The site on this acyl carrier protein from Cytophagales mixes apolar side chains with acidic and basic ones. A binder must therefore cover greasy surface without stripping water from charged groups for which it offers no partner. The binder examined here is an antibody Fv. All structures and binding effects described are computational predictions, not measurements.

Target sequence: MGKYSQLRKITQVFSEYGIVLTGARKHDHFIFDLRMDKIFLNGLIYELEYALNIELEDHKVINVNAPSQLIALLLD

Starting Fv: VH: QVQLVQSGAEVKKPGASVKVSCKASGYTFPAALIHWVRQAPGQGLEWMGYIYLKSGEAKYNEKFRGKATMTSDTSASTAYMELSSLRSDDTAVYYCARNEGIFSGLDYWGQGTTVTVSS VL: DIVMTQSPSTLSASVGDRVTITCKASQDILKFLAWYQQKPGKAPKLLISDATTLRSGVPSRFSGSGSGTEFTLTISSLQPDDFATYFCQQFDSAPYTFGQGTKLEIK

A model of the two together, with the target as the first chain:
């Protein structure tokens, strides 16, 4: 799957969670800026893994705070 | 790479106040969350609260409501905690700590600031 | 507040022993639990995130398990460097309470 196609899927899933990835918003903190809770964030991560048919490593996921960090992991 | 450096030890009399500082350095500091944890002599760890350095928004353990005030100076990459109306049972080591990620736990700790309250 | 209860409070063990420390939460906290090691005069050191995830640089003899209300920290073969006090902490909801600690002493 090419990176353009992966980015389209990522953007769609974020959009389904009410998150627009344009501009500085991709650096917003999931909890404090975007007002998510941890259970909802786990759901988002699961949906992204499913959409891209990947499984993120636990030791990397636990350090995530913002969409930009999560996107970087997904495109690695 | 991430480092938290706290202000030095303080000796205070009952009724006084003290302000402990925690200077953070790191790659993406403005989005940092700083927790405060105390440990009385010979005792366990007690979570006091956190502050989101970007907004100054704080969450307090109710036990410390009115005792502790957490503030920040984003331009100085520094969090502060002020303890008011000090009593002898406020004698403790006060740590600042940071969670790197939402699920990580407290992965970076300051060296601790000893506050001693004695007559 | 969520009460975190550790057992045992003190544990005496020898180098090479398998050691298990437990932490019970007063309500379901899913996997939102961390384990710390603290040596005298030092800040705590994070060992385990999210109940089971070993932090970088932590020896593989440490492992975490559990979910819901009961969690364990296991040291598979105790080394001299492991004599310390261990704390659990929950991150499910504020206040983010710690267990009372388990002091691991040399026998």
């Amino acid at each position: 799957m090419g990176k353009y196609s992966q980015l389209r899927k990522i953007t769609q899933v974020f959009s389904e969670y009410g998150i627009v990835l344009t501009g500085a918003r991709k650096h917003d903190h999931f909890i404090f800026d975007l007002r998510m809770d941890k259970i909802f964030l786990n759901g988002l991560i699961y949906e992204l893994e499913y959409a891209l048919n990947i499984e993120l490593e636990d030791h990397k996921v636990i350090n995530v705070n913002a969409p930009s960090q999560l996107i970087a992991l997904l495109l690695d | 790479q991430v480092q938290l450096v706290q202000s030095g030890a303080e000796v205070k009399k009952p009724g006084a106040s003290v302000k402990v500082s925690c200077k953070a350095s790191g790659y993406t500091f403005p989005a940092a969350l700083i927790h405060w944890v105390r440990q009385a002599p010979g005792q366990g760890l007690e979570w006091m609260g956190y502050i989101y350095l970007k907004s100054g928004e704080a969450k307090y353990n109710e036990k410390f409501r009115g005792k502790a005030t957490m503030t920040s100076d984003t331009s100085a990459s520094t969090a502060y905690m002020e303890l008011s109306s000090l009593r002898s049972d406020d004698t403790a080591v006060y740590y600042c700590a940071r969670n790197e990620g939402i699920f990580s736990g407290l992965d970076y700790w300051g060296q601790g600031t000893t506050v001693t309250v004695s007559s | 507040d969520i009460v975190m209860t550790q057992s045992p409070s003190t544990l005496s063990a020898s180098v090479g022993d398998r050691v298990t420390i437990t932490c019970k939460a007063s309500q379901d906290i899913l996997k939102f639990l961390a384990w710390y090691q603290q040596k005298p005069g030092k800040a705590p050191k994070l060992l385990i995130s999210d109940a089971t995830t070993l932090r970088s640089g932590v020896p593989s003899r440490f492992s975490g398990s559990g979910s819901g209300t009961e969690f364990t920290l296991t040291i598979s073969s105790l080394q001299p460097d492991d004599f310390a006090t261990y704390f659990c902490q929950q991150f499910d909801s504020a206040p983010y309470t710690f267990g009372q600690g388990t002091k691991l002493e040399i026998k």

Numbering is sequential along each chain. Binder residues are marked HC (heavy chain) or LC (light chain), and unmarked residues belong to the target. In the starting model, CDR-H3 lays HC I102 and HC F103 against the surface around K38 and L41 and forms backbone hydrogen bonds with I62, V64 and N65. CDR-H2 covers F32 and makes salt bridges to D28, D33 and R35, while the light chain meets K38, I39, H59 and I62. Each variant is made from, and compared with, the best design so far, called the reference.

Modelling suggests that, with HC A31P and HC I102L together, the binder loses affinity for the target. HC A31 only grazes H29, whereas HC I102 lies among H29, F30, I31, K38, L41 and N65. The variant cannot be placed with confidence. Leucine branches farther from the backbone than isoleucine and may fit this hollow less well, but the effects of the two substitutions cannot be separated.

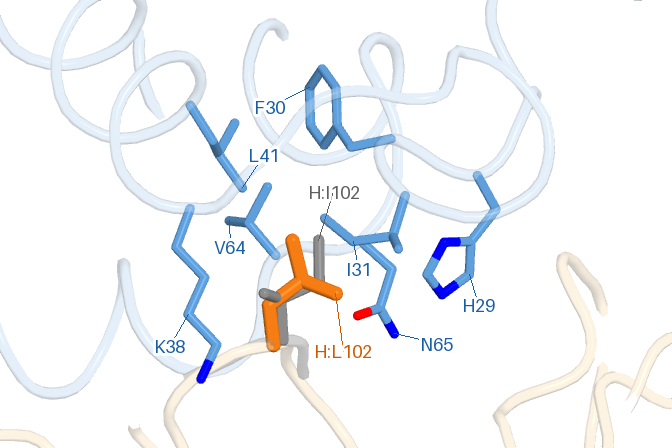
HC I102L among I31, L41, V64 and N65, with the old side chain in gray, the new one in orange and target residues in blue. Here and below, any dashes link polar atoms that lie close in one sampled model; the description keeps to bonds found in a majority of the models.

The HC G101L variant, modelled with the target, is seemingly a weaker binder. The glycine skims the stretch from I62 to N65, and no reliable pose emerges with leucine. A side chain here plausibly crowds the loop where its backbone approaches the target.

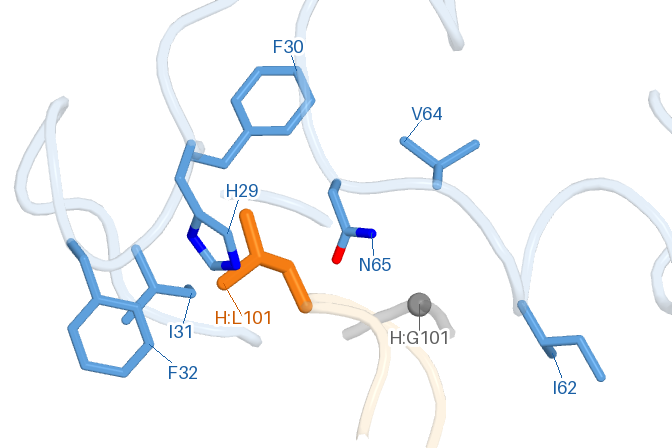
HC G101L laid onto the reference pose, near I31, I62, V64 and N65.

Predicted affinity after HC Y52L and LC F91N stands below that of the reference. HC Y52 rests against H29, F32 and D33 and hydrogen-bonds to D33, while LC F91 engages K38 through its backbone. The new contacts are uncertain. Leucine cannot supply the tyrosine's hydrogen bond, although this pair alone does not show which substitution is responsible.

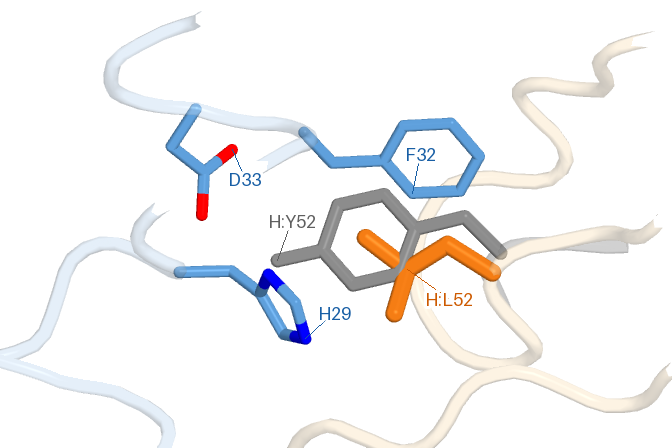
HC Y52L beside H29, F32 and D33.

The variant combining HC A31P and HC N99Q gives a predicted gain in affinity and becomes the reference. Proline brushes H29 as alanine does, and neither amide at HC 99 touches the target steadily. Elsewhere, HC E100 loses its packing with N63, and the backbone hydrogen bonds from HC I102 to N65 and HC F103 to I62 disappear. The contacts thus do not explain the gain, and neither substitution can be credited alone. Since proline is tolerated here, HC I102L becomes the likelier cause of the first variant's loss.

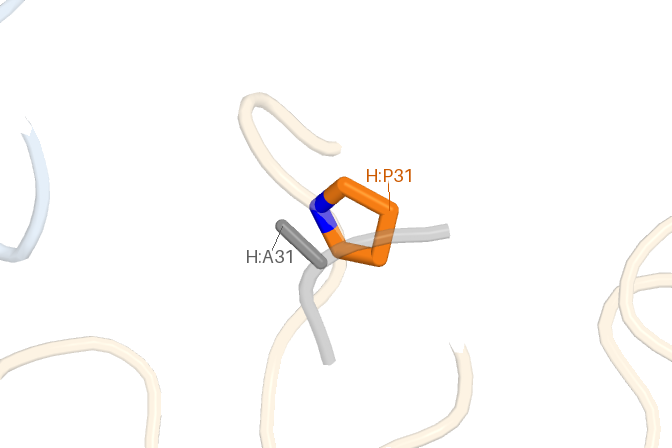
HC A31P, with no target residue near enough to be drawn.

Upon HC Y52V, modelling suggests, the binder loses much of its affinity. The tyrosine spans H29, F32 and D33, whereas the valine variant finds no dependable pose. Valine is probably too short to cover this patch, and it has no hydroxyl for D33.

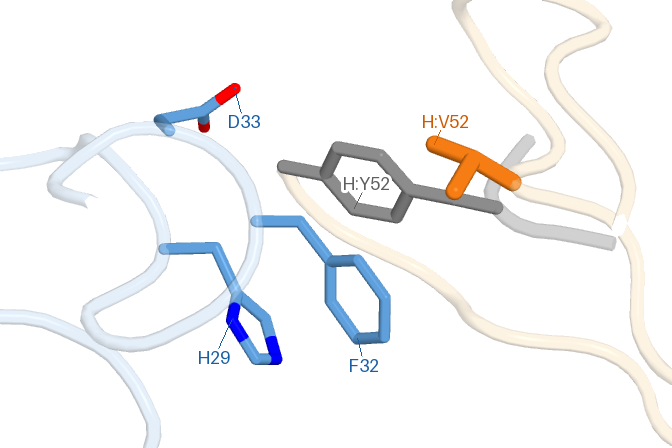
HC Y52V laid onto the reference pose, beside H29, F32 and D33.

Modelled with the target, the HC Y50K variant appears to be a far weaker binder. HC Y50 lies against F32, and with lysine the complex is poorly defined. The likely cost is the exchange of an aromatic partner for a charge that a phenyl ring solvates much less well than water does.

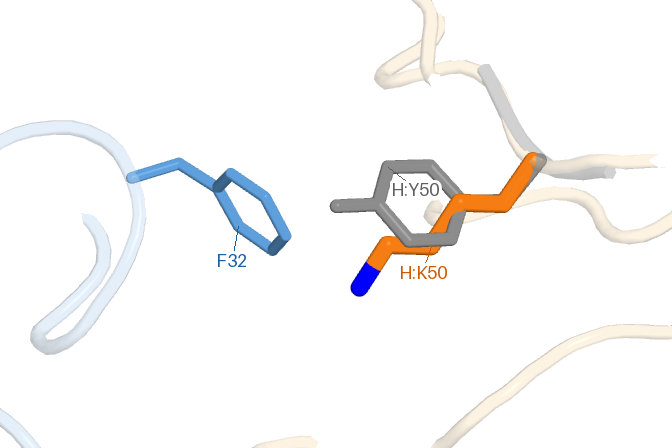
HC Y50K laid onto the reference pose, next to F32.

Computed affinity after HC Y52R and HC I102R stands far below that of the reference. Both the aromatic contact with F32 and the aliphatic contact with I31 and L41 are altered, and no credible arrangement results. Arginine could in principle pair with D33 from HC 52, but at HC 102 it brings length and charge into largely apolar surroundings. Either substitution may contribute.

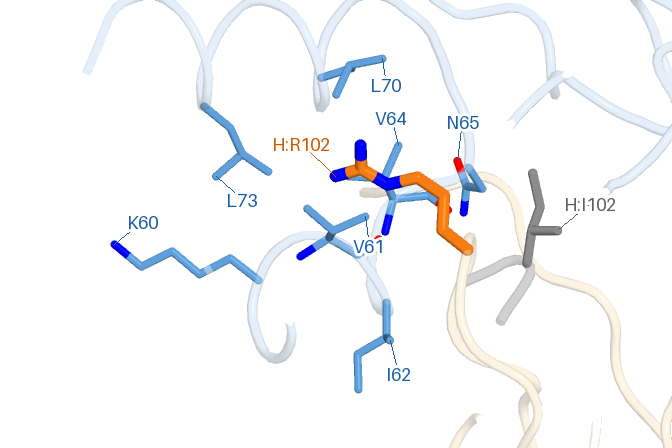
HC I102R laid onto the reference pose, near V61, I62, V64, L70 and L73.

The variant with HC I102L and HC F103R gives a large predicted loss of affinity. In the reference these neighbours both touch K38 and L41, with HC F103 extending to N42 and I62. The variant's placement is unresolved. Reshaping one apolar side chain while giving the next a charge, close to the positive K38, plausibly disrupts the tip of the loop.

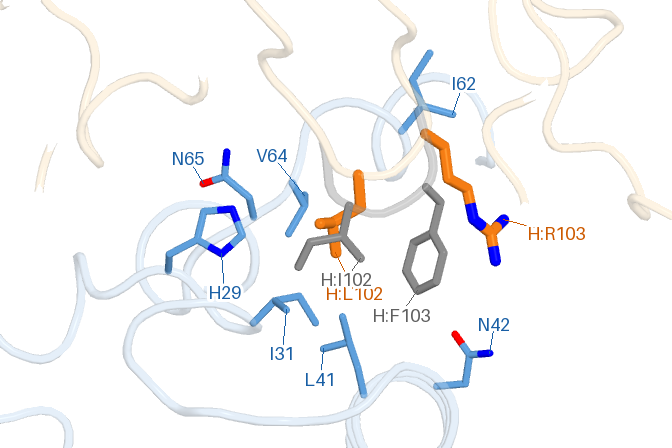
HC I102L and HC F103R among I31, L41, N42 and I62.

Modelling suggests that HC F29M together with HC I102P costs the binder much of its affinity. HC F29 makes only glancing contact with H27, whereas HC I102 packs extensively and pairs its backbone with that of V64. No trustworthy pose is obtained. Proline restricts the backbone and lacks an amide hydrogen, which makes it the more probable cause, though it is not tested alone.

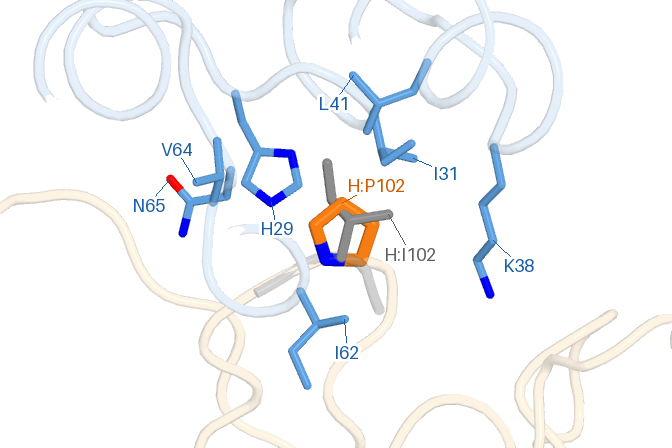
HC I102P near I31, L41, V64 and N65.

The HC Y52A variant is, in the model, seemingly a much weaker binder. Alanine removes the ring that covers H29 and F32 and the hydroxyl that meets D33, and the binder is no longer positioned reliably. Taken with the leucine, valine and arginine variants, this suggests that the patch favors a flat ring with a polar tip.

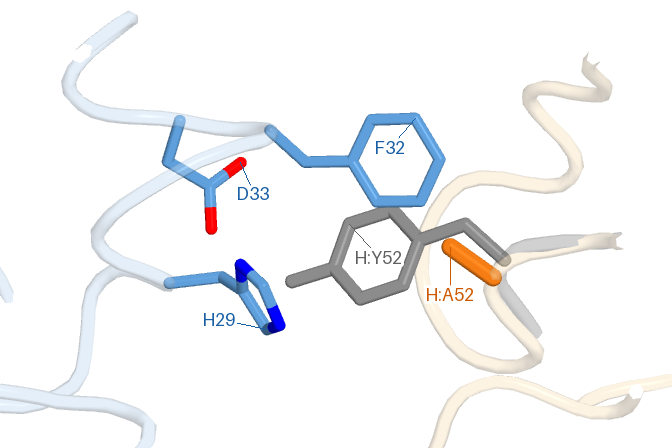
HC Y52A beside H29, F32 and D33.

Expected affinity after HC I102Y lies far below that of the reference. Isoleucine fits between I31, L41 and N65, but the tyrosine variant has no well-supported pose. The hollow appears too confined for a large ring bearing a hydroxyl.

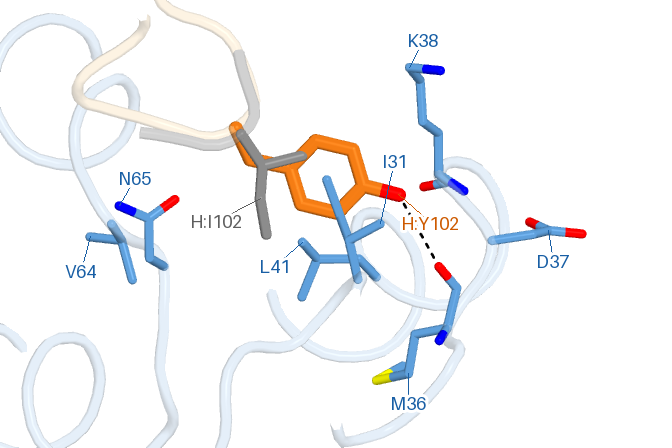
HC I102Y among I31, M36, D37, K38 and L41.

Variant LC L30Y gives approximate parity in predicted affinity and is not carried forward. Tyrosine leans on I39 just as leucine does, and LC F32 also gains contact with I39. This position seems to have room for a larger side chain without rewarding it.

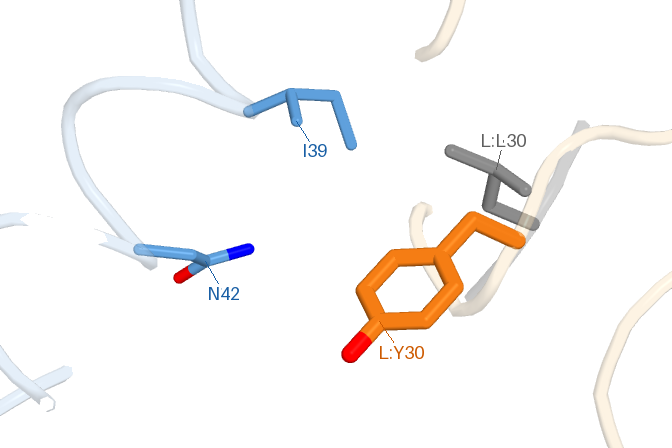
LC L30Y next to I39 and N42.

Modelling suggests that, upon LC F91N alone, the binder gains affinity, and this variant becomes the reference. Asparagine keeps the backbone hydrogen bond to K38 and adds one from its side chain, which phenylalanine cannot do. HC I102 also recovers its backbone bond to N65 and HC F103 reaches I45 and V61, while LC R55 loses its hydrogen bond to N63. A polar partner for the lysine is a reasonable explanation. The result also points to HC Y52L as the source of the earlier loss when the two were combined.

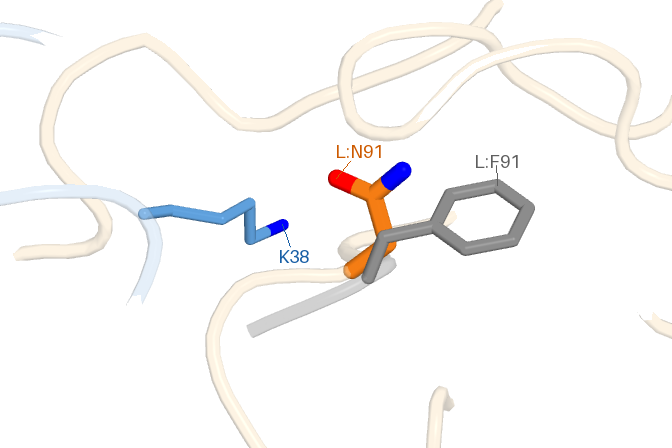
LC F91N beside K38.

The LC N91D variant, modelled in complex with the target, is seemingly a weaker binder. The backbone bond to K38 persists, and the side-chain hydrogen bond becomes a salt bridge, so the contacts alone do not account for the loss. Removing water from a carboxylate may cost more than the ion pair returns, a penalty that is smaller for the neutral amide.

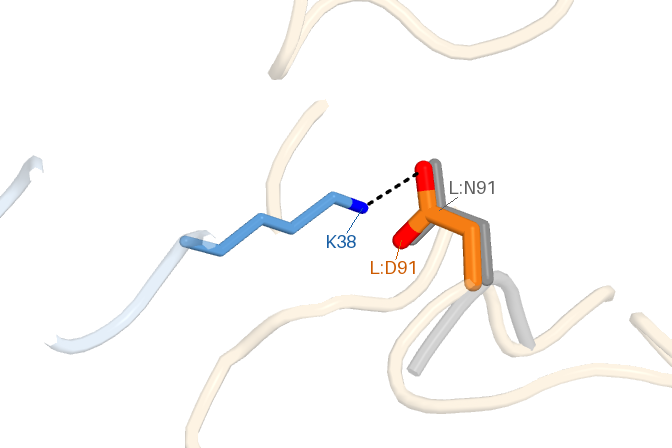
LC N91D beside K38.

Predicted affinity after HC G101L, now made in the background containing LC N91, stands far below that of the reference. Glycine again lies lightly along I62 to N65, and leucine again leaves the pose undetermined. A loss in both backgrounds supports a need for either the small size of glycine or its backbone freedom.

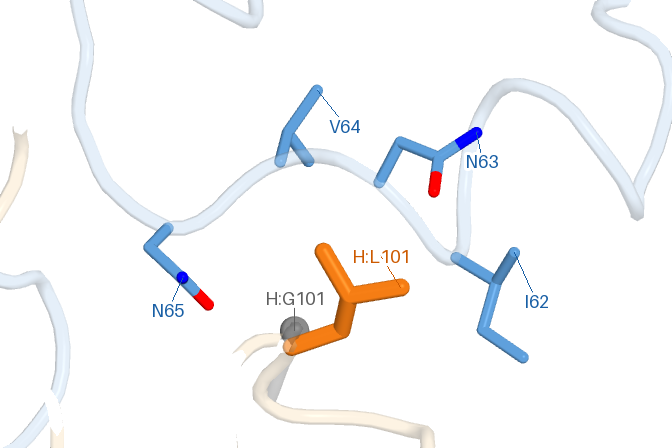
HC G101L alongside I62, N63, V64 and N65.

Variant HC I102V gives a predicted affinity gain and becomes the reference. Valine retains I31, L41, N65 and the backbone pairing with V64. It gives up H29, F30, K38 and the backbone bond to N65, and HC F103 loses V61, so added contact is not the explanation. Unlike leucine, arginine, proline and tyrosine, valine shares the β-branching of isoleucine, and it may preserve the loop's shape while sitting more easily in a tight space.

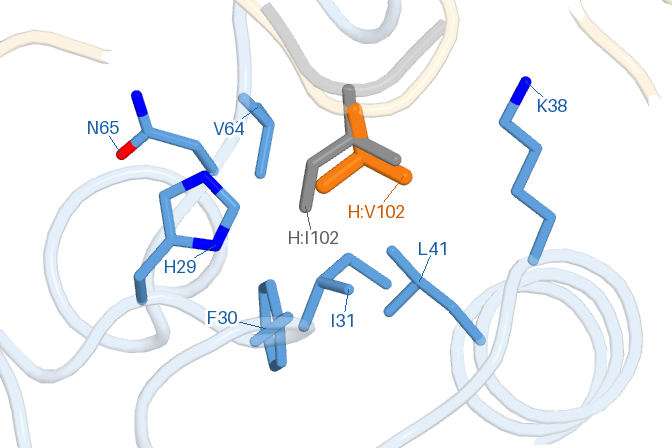
HC I102V among H29, I31, L41, V64 and N65.

Modelling suggests that, upon HC F103W, the binder loses a great deal of affinity. Tryptophan keeps the phenylalanine's contacts with K38, L41, N42 and I45 and adds I62. Meanwhile HC V102 gains K38 and LC T53 parts from I62. These shifts hardly explain so large a loss, though the bulkier indole may strain the fit of its neighbours.

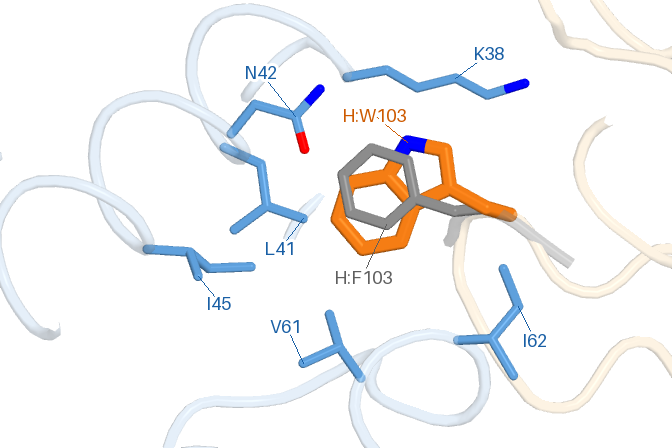
HC F103W among K38, L41, N42, I45 and I62.

The best design overall carries HC A31P, HC N99Q, HC I102V and LC F91N. It is predicted to bind far better than the starting Fv, and its interface is modelled with moderate confidence.

Final Fv: VH: QVQLVQSGAEVKKPGASVKVSCKASGYTFPPALIHWVRQAPGQGLEWMGYIYLKSGEAKYNEKFRGKATMTSDTSASTAYMELSSLRSDDTAVYYCARQEGVFSGLDYWGQGTTVTVSS VL: DIVMTQSPSTLSASVGDRVTITCKASQDILKFLAWYQQKPGKAPKLLISDATTLRSGVPSRFSGSGSGTEFTLTISSLQPDDFATYFCQQNDSAPYTFGQGTKLEIK

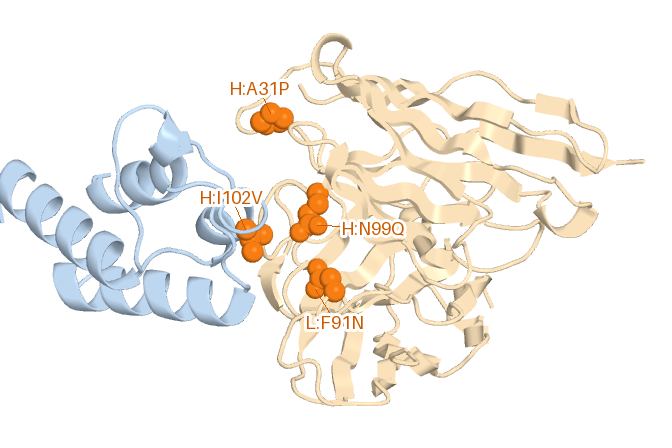
The whole final complex, with the target in pale blue, the binder in pale orange and the side chains that differ from the start as orange spheres.

Against this target, the predictions favor a compact CDR-H3 tip: glycine at HC 101, a small β-branched residue at HC 102 against I31 and L41, and phenylalanine at HC 103 along the helix from K38 to I45. They favor tyrosines at HC 50 and HC 52 around F32, the latter also bonding to D33, and a neutral amide at LC 91 for K38. HC P31 and HC Q99 are supported only as a pair, and LC 30 accepts leucine or tyrosine. The salt bridges from HC K54 and HC E57 persist in the final model but are untested. The substitutions to avoid are those that add bulk or charge to the CDR-H3 tip, remove the rings around F32, or put a carboxylate at LC 91. In these models, additional contacts do not reliably mean higher affinity.